# Side-chain replacements in a minibinder against glutaredoxin

The surface covered by this binder lies on a glutaredoxin from Betaproteobacteria and is built from loops and the helices beside them. One part presents a tyrosine, a cysteine and a histidine, while the neighbouring part is rich in acidic side chains. The binder is a 90-residue miniprotein.

Target sequence: MAESSRARPRFTVYSRAYCHLCDDMLEALEALRGEAGFDFEAVDVDADPVLESRFGEFVPVLMHGERELARGRLDSSLVRAYLRDFG

Starting binder: NNMTEEDRRVLEEIRRQVLRLVREEDDIEEIKYGIADIVNRLGDRVYRGSPRANGWWLAKARVVAILEENDGPELPELVFRAVEDFMRSQ

Computed backbone of the complex, before any changes:
Amino acid sequence: MAESSRARPRFTVYSRAYCHLCDDMLEALEALRGEAGFDFEAVDVDADPVLESRFGEFVPVLMHGERELARGRLDSSLVRAYLRDFG
Amino acid sequence: NNMTEEDRRVLEEIRRQVLRLVREEDDIEEIKYGIADIVNRLGDRVYRGSPRANGWWLAKARVVAILEENDGPELPELVFRAVEDFMRSQ
């Protein structure tokens, strides 16, 4: 049988400097990473005008690929449910 | 002289909210967070999605650089000047 190990999903958090909601989401994700199987990276929307145009009004925005999982505040139950169904 | 009536109203509101923030908040880091929020919210309502959007994006980046480099009492005026420079740059 083929090896059944799956790579951890990697999320993207669109954020910006001097943003309390962004800081809060990143802190919540860091805490959740210790108990759930995912990684994440923060991306500064102000470094790219395309990203700023798309996400800047709504930061922070949590994405997995093209799927938006959350914006503004993180609900850890929602992320855990997503990971349970992530196939 | 190159500022529109709309530019003037936006800058006046930014000035009012920032000066209130500085009077009411003692923590320089919270002041910086508040300035960024005020500038972004008030400018985005007018300039995001307009022909001036790229210039506005650059102005916001310049404000962040000012916040990173300055902790003194001159900080509000440096921010106001950056926003005004954008408005006058037509």

On the target, the first part runs from R16 through A17, Y18, C19 and H20 to D23. The acidic part includes D46, D48, E52 and E57. The binder faces them with helix 2, helix 3 and the connecting loop.

All structures and binding outcomes here are predictions from a modelled interface, not measurements. Each round makes replacements in the incumbent, the best design so far, and is compared with it.

## Round 1: Y33L

Replacing Y33 on binder helix 2 with leucine is predicted to diminish binding sharply. The tyrosine lies against target Y18, C19 and H20 and forms a hydrogen bond with D23. Leucine is hydrophobic too, but is shorter and has no hydroxyl. The variant cannot be placed reliably on the target, so it is only an inference that the lost ring and polar tip are responsible. The starting design remains the incumbent.

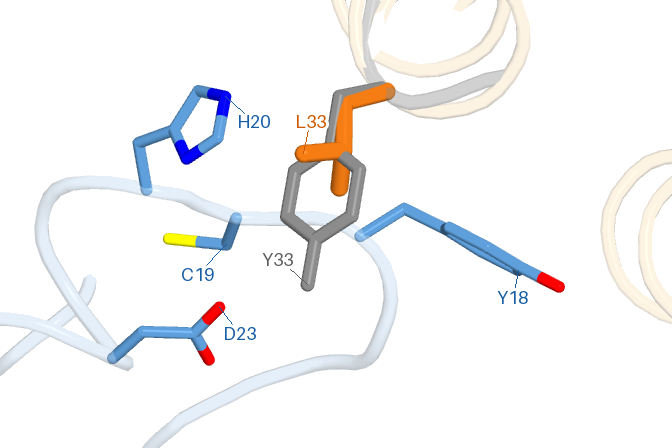
Y33L overlaid on the earlier pose near target Y18, C19, H20 and D23, with the old side chain gray, the new one orange and target residues blue. The close-ups each come from a single predicted structure, whose polar contacts are dashed; the text follows the consensus of the predictions, so the two can differ.

## Round 2: Y33L/E68Y

Pairing Y33L with E68Y on helix 3 also ranks far worse. Binder E68 originally rests against target Y18, where a tyrosine could in principle add aromatic contact. Again no dependable pose emerges, and neither replacement is kept. Since Y33L does similar damage alone, we learn only that E68Y fails to rescue it.

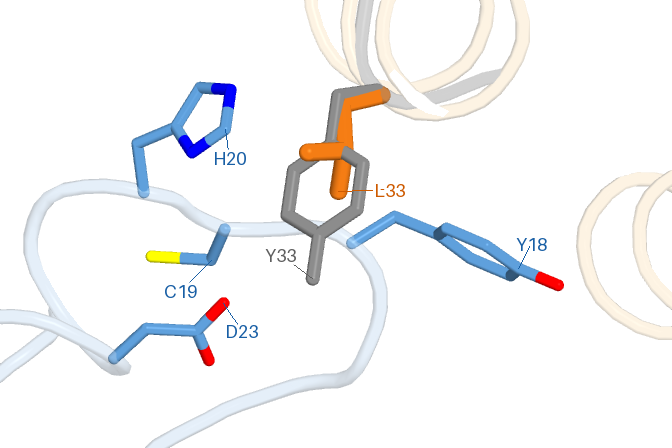
The Y33L replacement of this pair, overlaid on the earlier pose beside target Y18, C19, H20 and D23.

## Round 3: L67S

L67S, on helix 3, is predicted to be severely damaging. Binder L67 sits against target Y18, and the small, polar serine offers far less surface to that ring. Lost packing is a possible cause, as is a less stable helix, but the pose is too uncertain to distinguish them. Leucine stays.

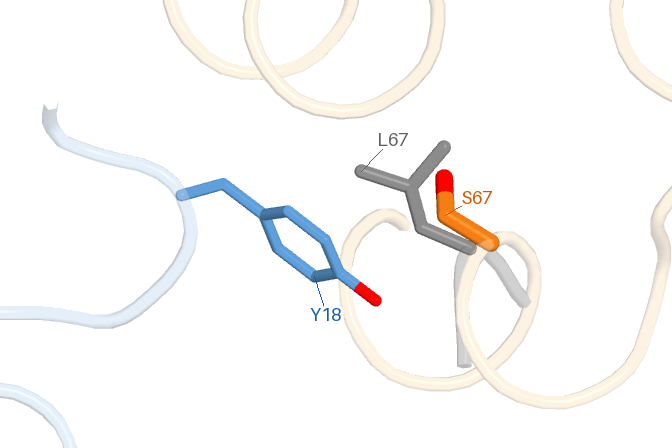
L67S overlaid on the earlier pose, next to target Y18.

## Round 4: N54E

With N54E, also on helix 3, predicted affinity increases. Neither the asparagine nor the glutamate makes lasting contact with the target, so local contacts do not explain the gain. Elsewhere, binder Y33 now packs against target D23 as well as hydrogen bonding to it. Glutamate generally suits a helix better than asparagine does, which might act indirectly on the interface. The N54E design becomes the incumbent.

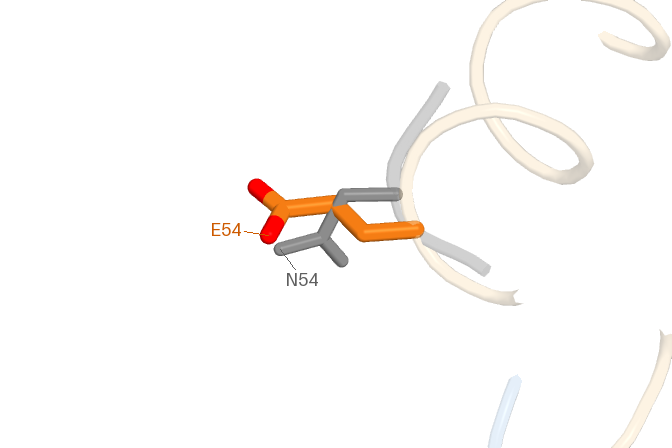
N54E, with no target residue near enough to be drawn.

## Round 5: K32A

Trimming K32 on helix 2 to alanine is expected to hurt. Both side chains touch target Y18, and binder A36 now meets that ring too, but Y33 loses its packing against target D23. Lysine's long hydrocarbon stem can cover more of an aromatic ring than a methyl group can, which may be why it is preferred. K32 is retained.

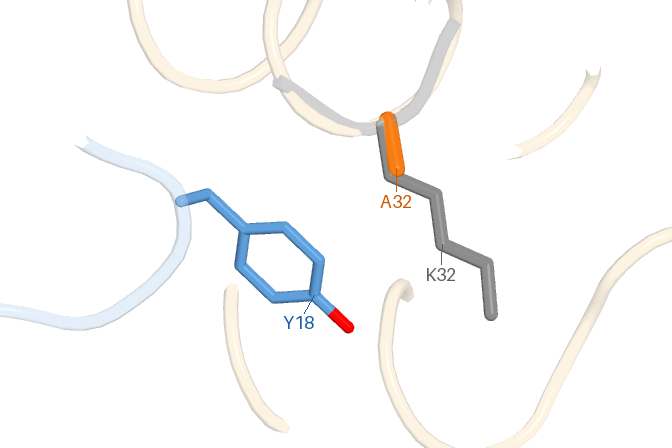
K32A beside target Y18.

## Round 6: R48D

R48D, in the binder's connecting loop, brings a steep fall in predicted affinity. The arginine forms a salt bridge with target E52 and leans on E57, although it also lies near the positive R16. Aspartate removes the bridge and puts a negative charge by E52, probably turning attraction into repulsion. New contacts from binder A36 to target Y18 and from binder W57 to target A47 do not compensate, and the replacement is dropped.

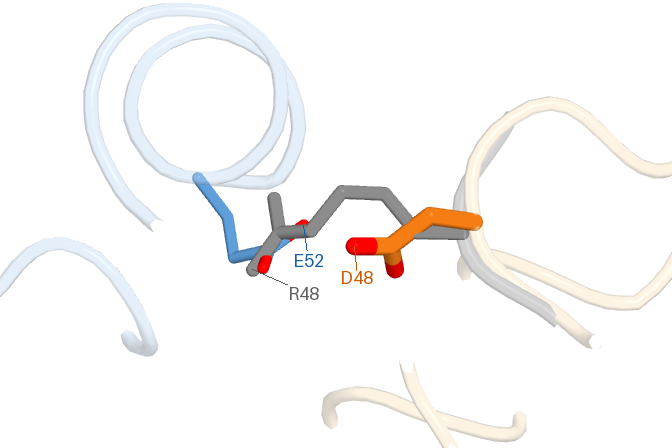
R48D near target E52, with the old binder superimposed on the new pose.

## Round 7: E29L

E29L on helix 2 is predicted to be tolerated, ranking about level with the incumbent. Glutamate and leucine alike only graze target Y18. The position seems too peripheral for extra hydrophobicity to pay, and the incumbent is unchanged.

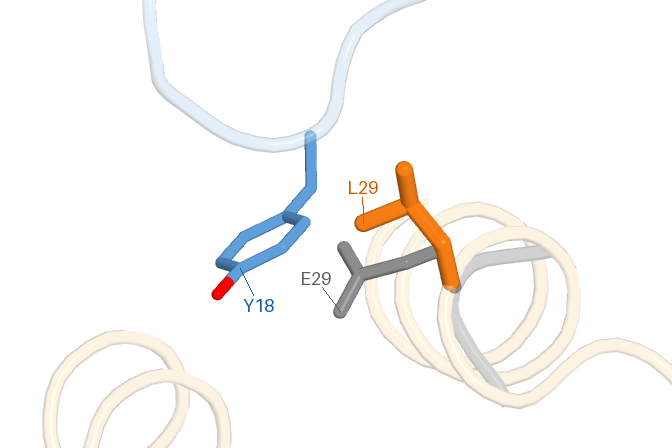
E29L and target Y18.

## Round 8: E30Y

The design ranks worse with E30Y, one position further along helix 2. Binder E30 makes a hydrogen bond with target H20, whereas the tyrosine merely brushes it. A carboxylate is a good partner for a histidine NH group, and the larger ring apparently supplies nothing equivalent. Glutamate stays.

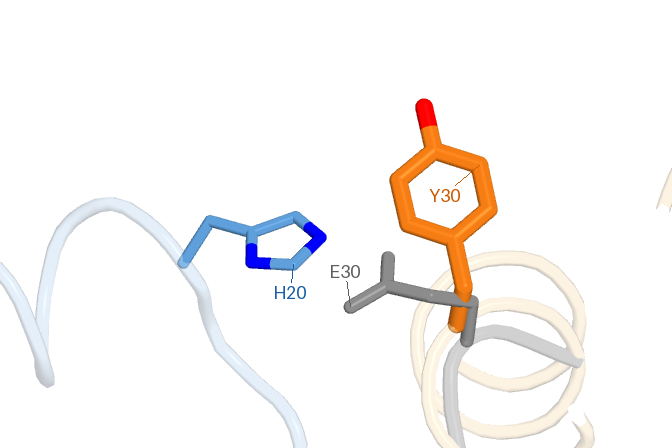
E30Y next to target H20.

## Round 9: R48L

Leucine in place of the binder's loop residue R48 is predicted to diminish binding greatly. It still touches target E52, but cannot form the salt bridge and no longer contacts E57. Binder K60 gains a salt bridge with target D46, and binder A36 reaches Y18, yet neither makes up the loss. Because leucine is neutral, repulsion cannot be the whole story at this position: arginine itself seems to contribute. It is kept.

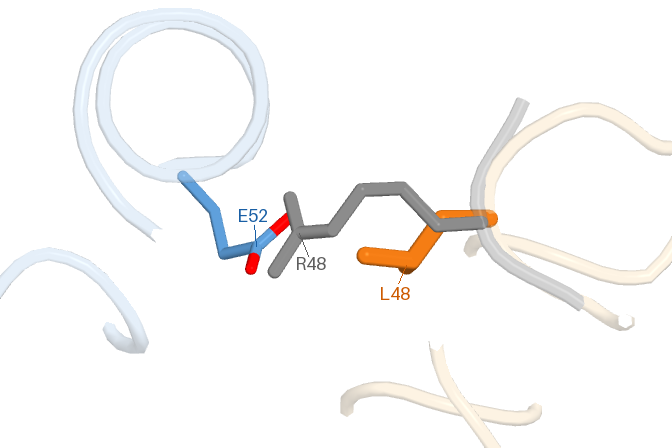
R48L by target E52, with the old binder superimposed on the new pose.

## Round 10: R48H

R48H is predicted to be damaging, though less so than aspartate or leucine. Histidine is shorter than arginine and mostly uncharged at neutral pH, and it holds no consistent contact with the target. All three substitutes give up the bridge to target E52, suggesting a need for both reach and positive charge. The contacts do not show why histidine costs less. The incumbent stands.

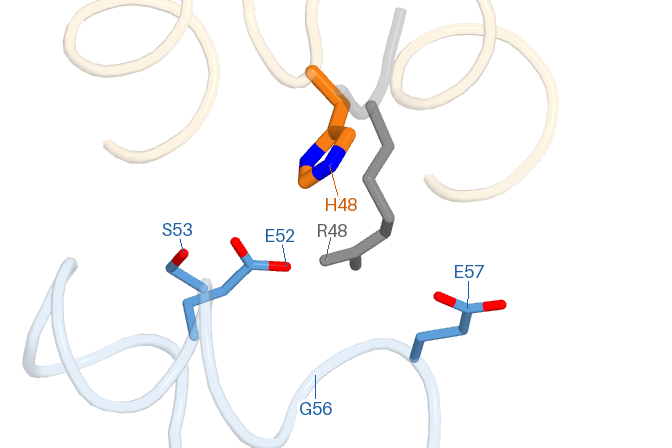
R48H with target E52, S53, G56 and E57.

## Round 11: Y33V/R48N

Together, Y33V on helix 2 and R48N in the loop rank far worse. Valine lacks the ring and hydroxyl that binder Y33 presents to target Y18, C19, H20 and D23, while asparagine lacks the charge that R48 offers E52. No trustworthy pose results. Both positions have already proved sensitive, but the loss cannot be divided between these replacements, and both are discarded.

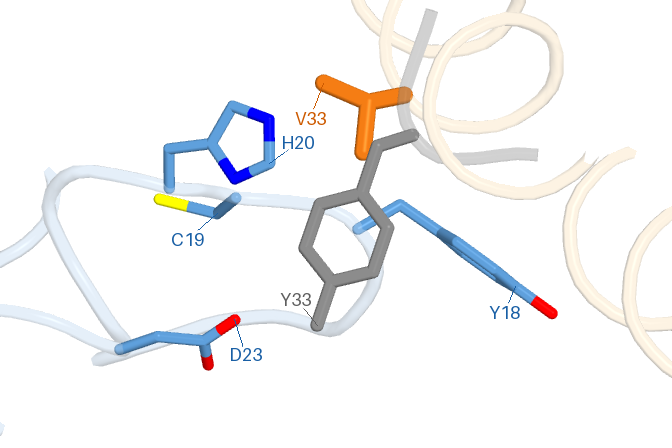
The Y33V replacement of this pair, with target Y18, C19, H20 and D23.

## Round 12: E30H

Predicted affinity decreases with E30H. The hydrogen bond from this helix 2 position to target H20 disappears, and the new histidine finds no stable partner. As with tyrosine, a ring able to hydrogen bond in principle does not do so here. The likely reading is that glutamate's flexible reach and carboxylate fit H20 better, and E30 remains.

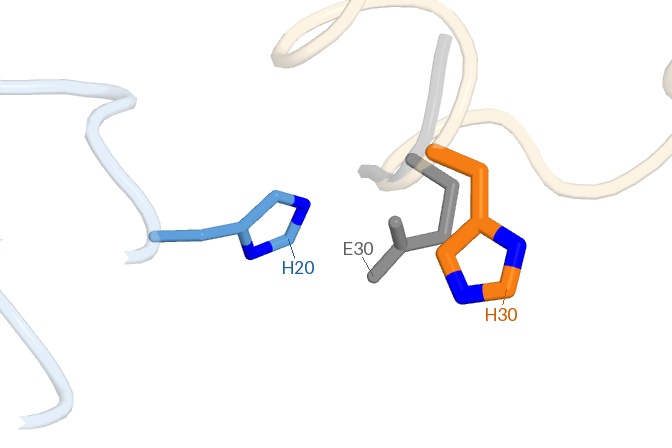
E30H facing target H20.

## Round 13: W57R/E68A

The helix 3 pair W57R/E68A is predicted to boost binding. In the incumbent, binder W57 lies against target D48, P49 and E52. Arginine preserves that packing and adds a hydrogen bond to the backbone of D46, a bond that tryptophan made in the starting design. It also brings positive charge to an acidic surface.

At binder position 68, glutamate's packing against target Y18 gives way to a hydrogen bond from the alanine's backbone to Y18. Binder V64 also gains contact with target A17, so the smaller side chain may let the helix settle closer. Neither replacement is tried alone, and the credit belongs to the pair. Both join N54E in the new incumbent.

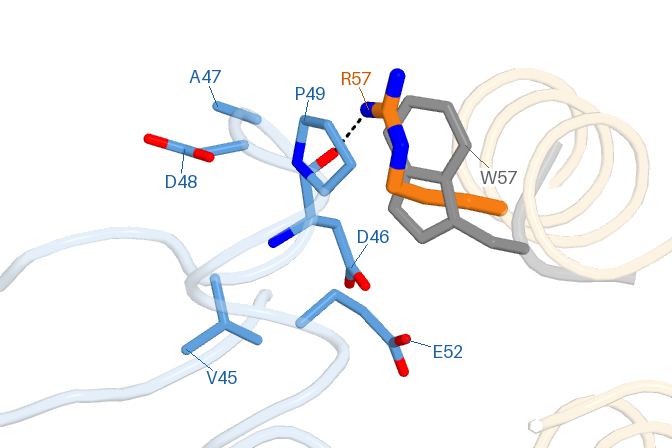
The W57R replacement of this pair, with target V45, D46, A47, D48, P49 and E52.

## Round 14: A36W

A36W on helix 2 is expected to hurt badly. The alanine only skims target Y18, whereas tryptophan packs against it and hydrogen bonds to the backbone of A17. Binder R48 even gains a salt bridge with target E57.

The losses appear on helix 3. Binder R57 gives up its hydrogen bond to D46 and its packing with E52, and V64 loses A17. The bulky ring probably shifts the binder, so that good local contacts come at the expense of the wider fit. Alanine is retained.

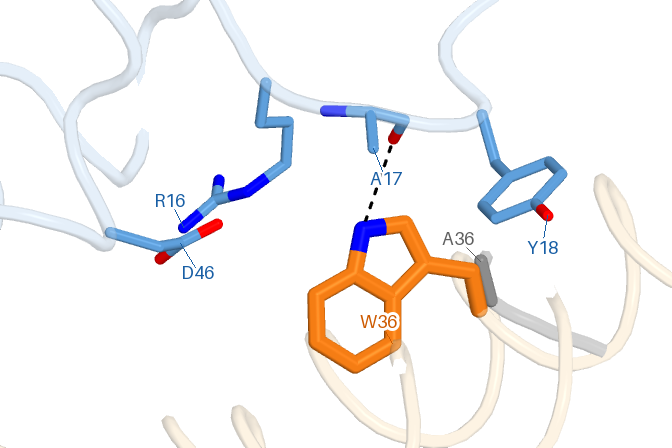
A36W among target R16, A17, Y18 and D46.

## Round 15: Y33I

Y33I ranks worse than the incumbent. Isoleucine on helix 2 still touches target Y18 and H20, but loses C19 and all contact with D23, including the hydrogen bond. Further away, binder R57 loses its bond to the D46 backbone and V64 parts from A17. Together with the leucine and valine variants, this suggests that aliphatic side chains cannot span the patch as tyrosine does. Y33 stays.

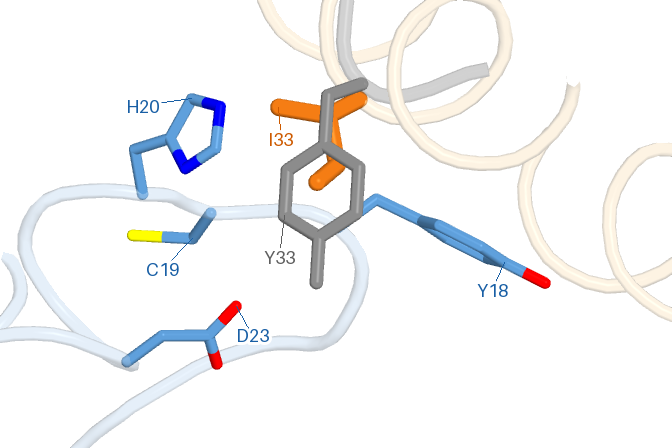
Y33I with target Y18, C19, H20 and D23.

## Round 16: R57N

Shortening R57 on binder helix 3 to asparagine is predicted to diminish binding. Contact with target E52 survives, but the packing against D48 and P49 and the hydrogen bond to the D46 backbone are gone. Tryptophan and arginine both cover this stretch, so size probably matters here, perhaps alongside charge. Arginine is kept.

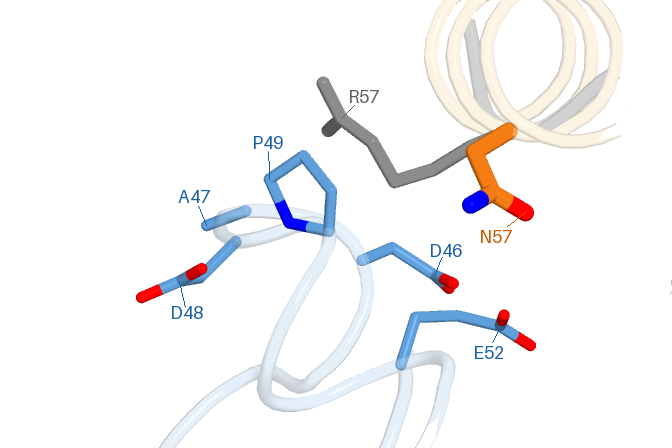
R57N with target D46, A47, D48, P49 and E52.

## Round 17: A61R

A61R on helix 3 is predicted to be advantageous. Alanine has no persistent contact with the target, while arginine extends to lie against D46 and A47. Its positive charge plausibly suits the acidic surroundings, although the modelled contact is packing, with no salt bridge of its own. A61R is carried into the new incumbent.

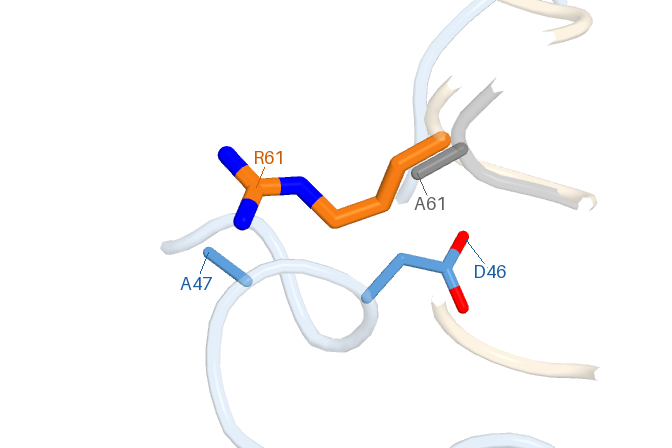
A61R beside target D46 and A47.

## Round 18: L67N

L67N leaves predicted affinity essentially unchanged. Asparagine on helix 3 maintains the contact with target Y18, though binder K60 loses the salt bridge to D46 that it has in the incumbent. A polar residue is therefore acceptable here, despite the large loss with serine. Asparagine is closer to leucine in size, which may explain the difference, but serine was tried in an earlier design. With no gain, L67 remains.

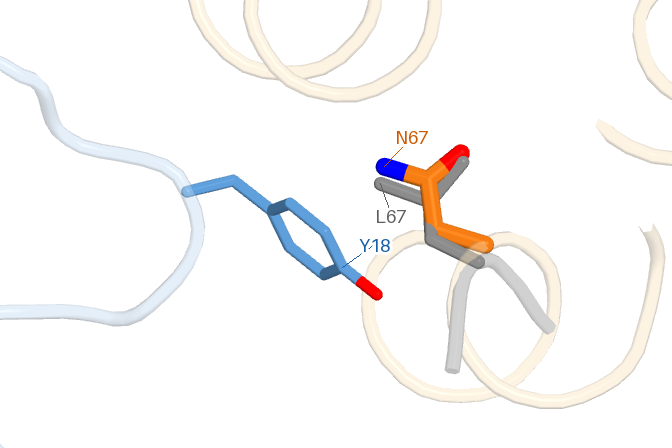
L67N against target Y18.

## Round 19: N40S

N40S on helix 2 is expected to hurt. The asparagine has only a glancing contact with target R16, and the shorter serine has no regular contact at all. So small a difference does not readily explain the outcome. The replacement is not kept.

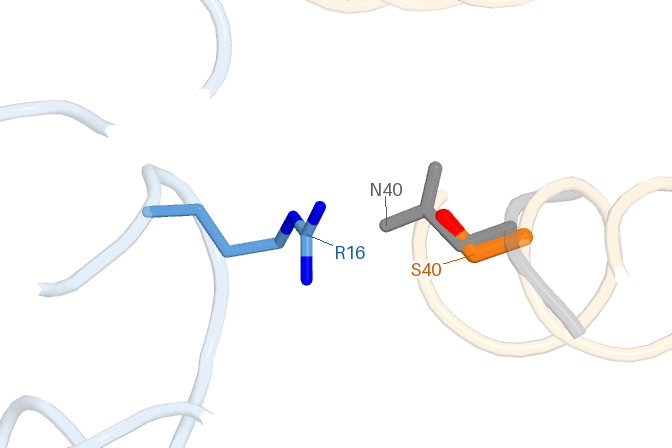
N40S near target R16.

## The resulting design

The best design overall carries N54E/W57R/A61R/E68A. It ranks far better than the start, and its interface is predicted with confidence.

Final binder: NNMTEEDRRVLEEIRRQVLRLVREEDDIEEIKYGIADIVNRLGDRVYRGSPRAEGWRLAKRRVVAILAENDGPELPELVFRAVEDFMRSQ

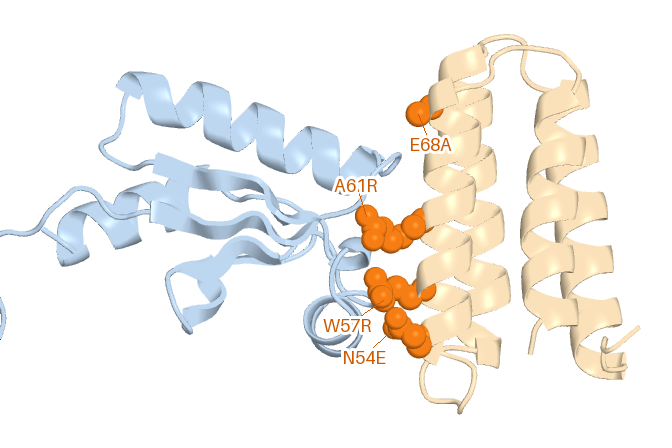
The final complex, with the target pale blue, the binder pale orange and the side chains that differ from the start as orange spheres.

## What this target wants from a binder

Around target Y18, C19, H20 and D23, the predictions favor tyrosine at binder position 33, combining a broad ring with a hydrogen bond to D23, and glutamate at 30 to pair with H20. Target Y18 is further surrounded by binder K32, A36, V64, L67 and A68. Here the preference is for a long side chain at 32, a small one at 36 and a medium-sized one at 67.

On the acidic side, they favor long, positively charged side chains. Binder R48 bridges to target E52, R57 spans D46 to E52, and R61 covers D46 and A47. Binder K60, never varied, bridges to D46 and E52. The gain from R57 is shared with A68, while the preferences for E54 and N40 lack a clear explanation in their own contacts.

The replacements to avoid, by these predictions, are aliphatic residues at 33, rings at 30, shorter neutral or acidic residues at 48, and cutting 32, 57 or 67 down to a much smaller side chain. Bulk at 36 is also disfavored, even though it adds contacts, apparently because it disturbs the rest of the interface.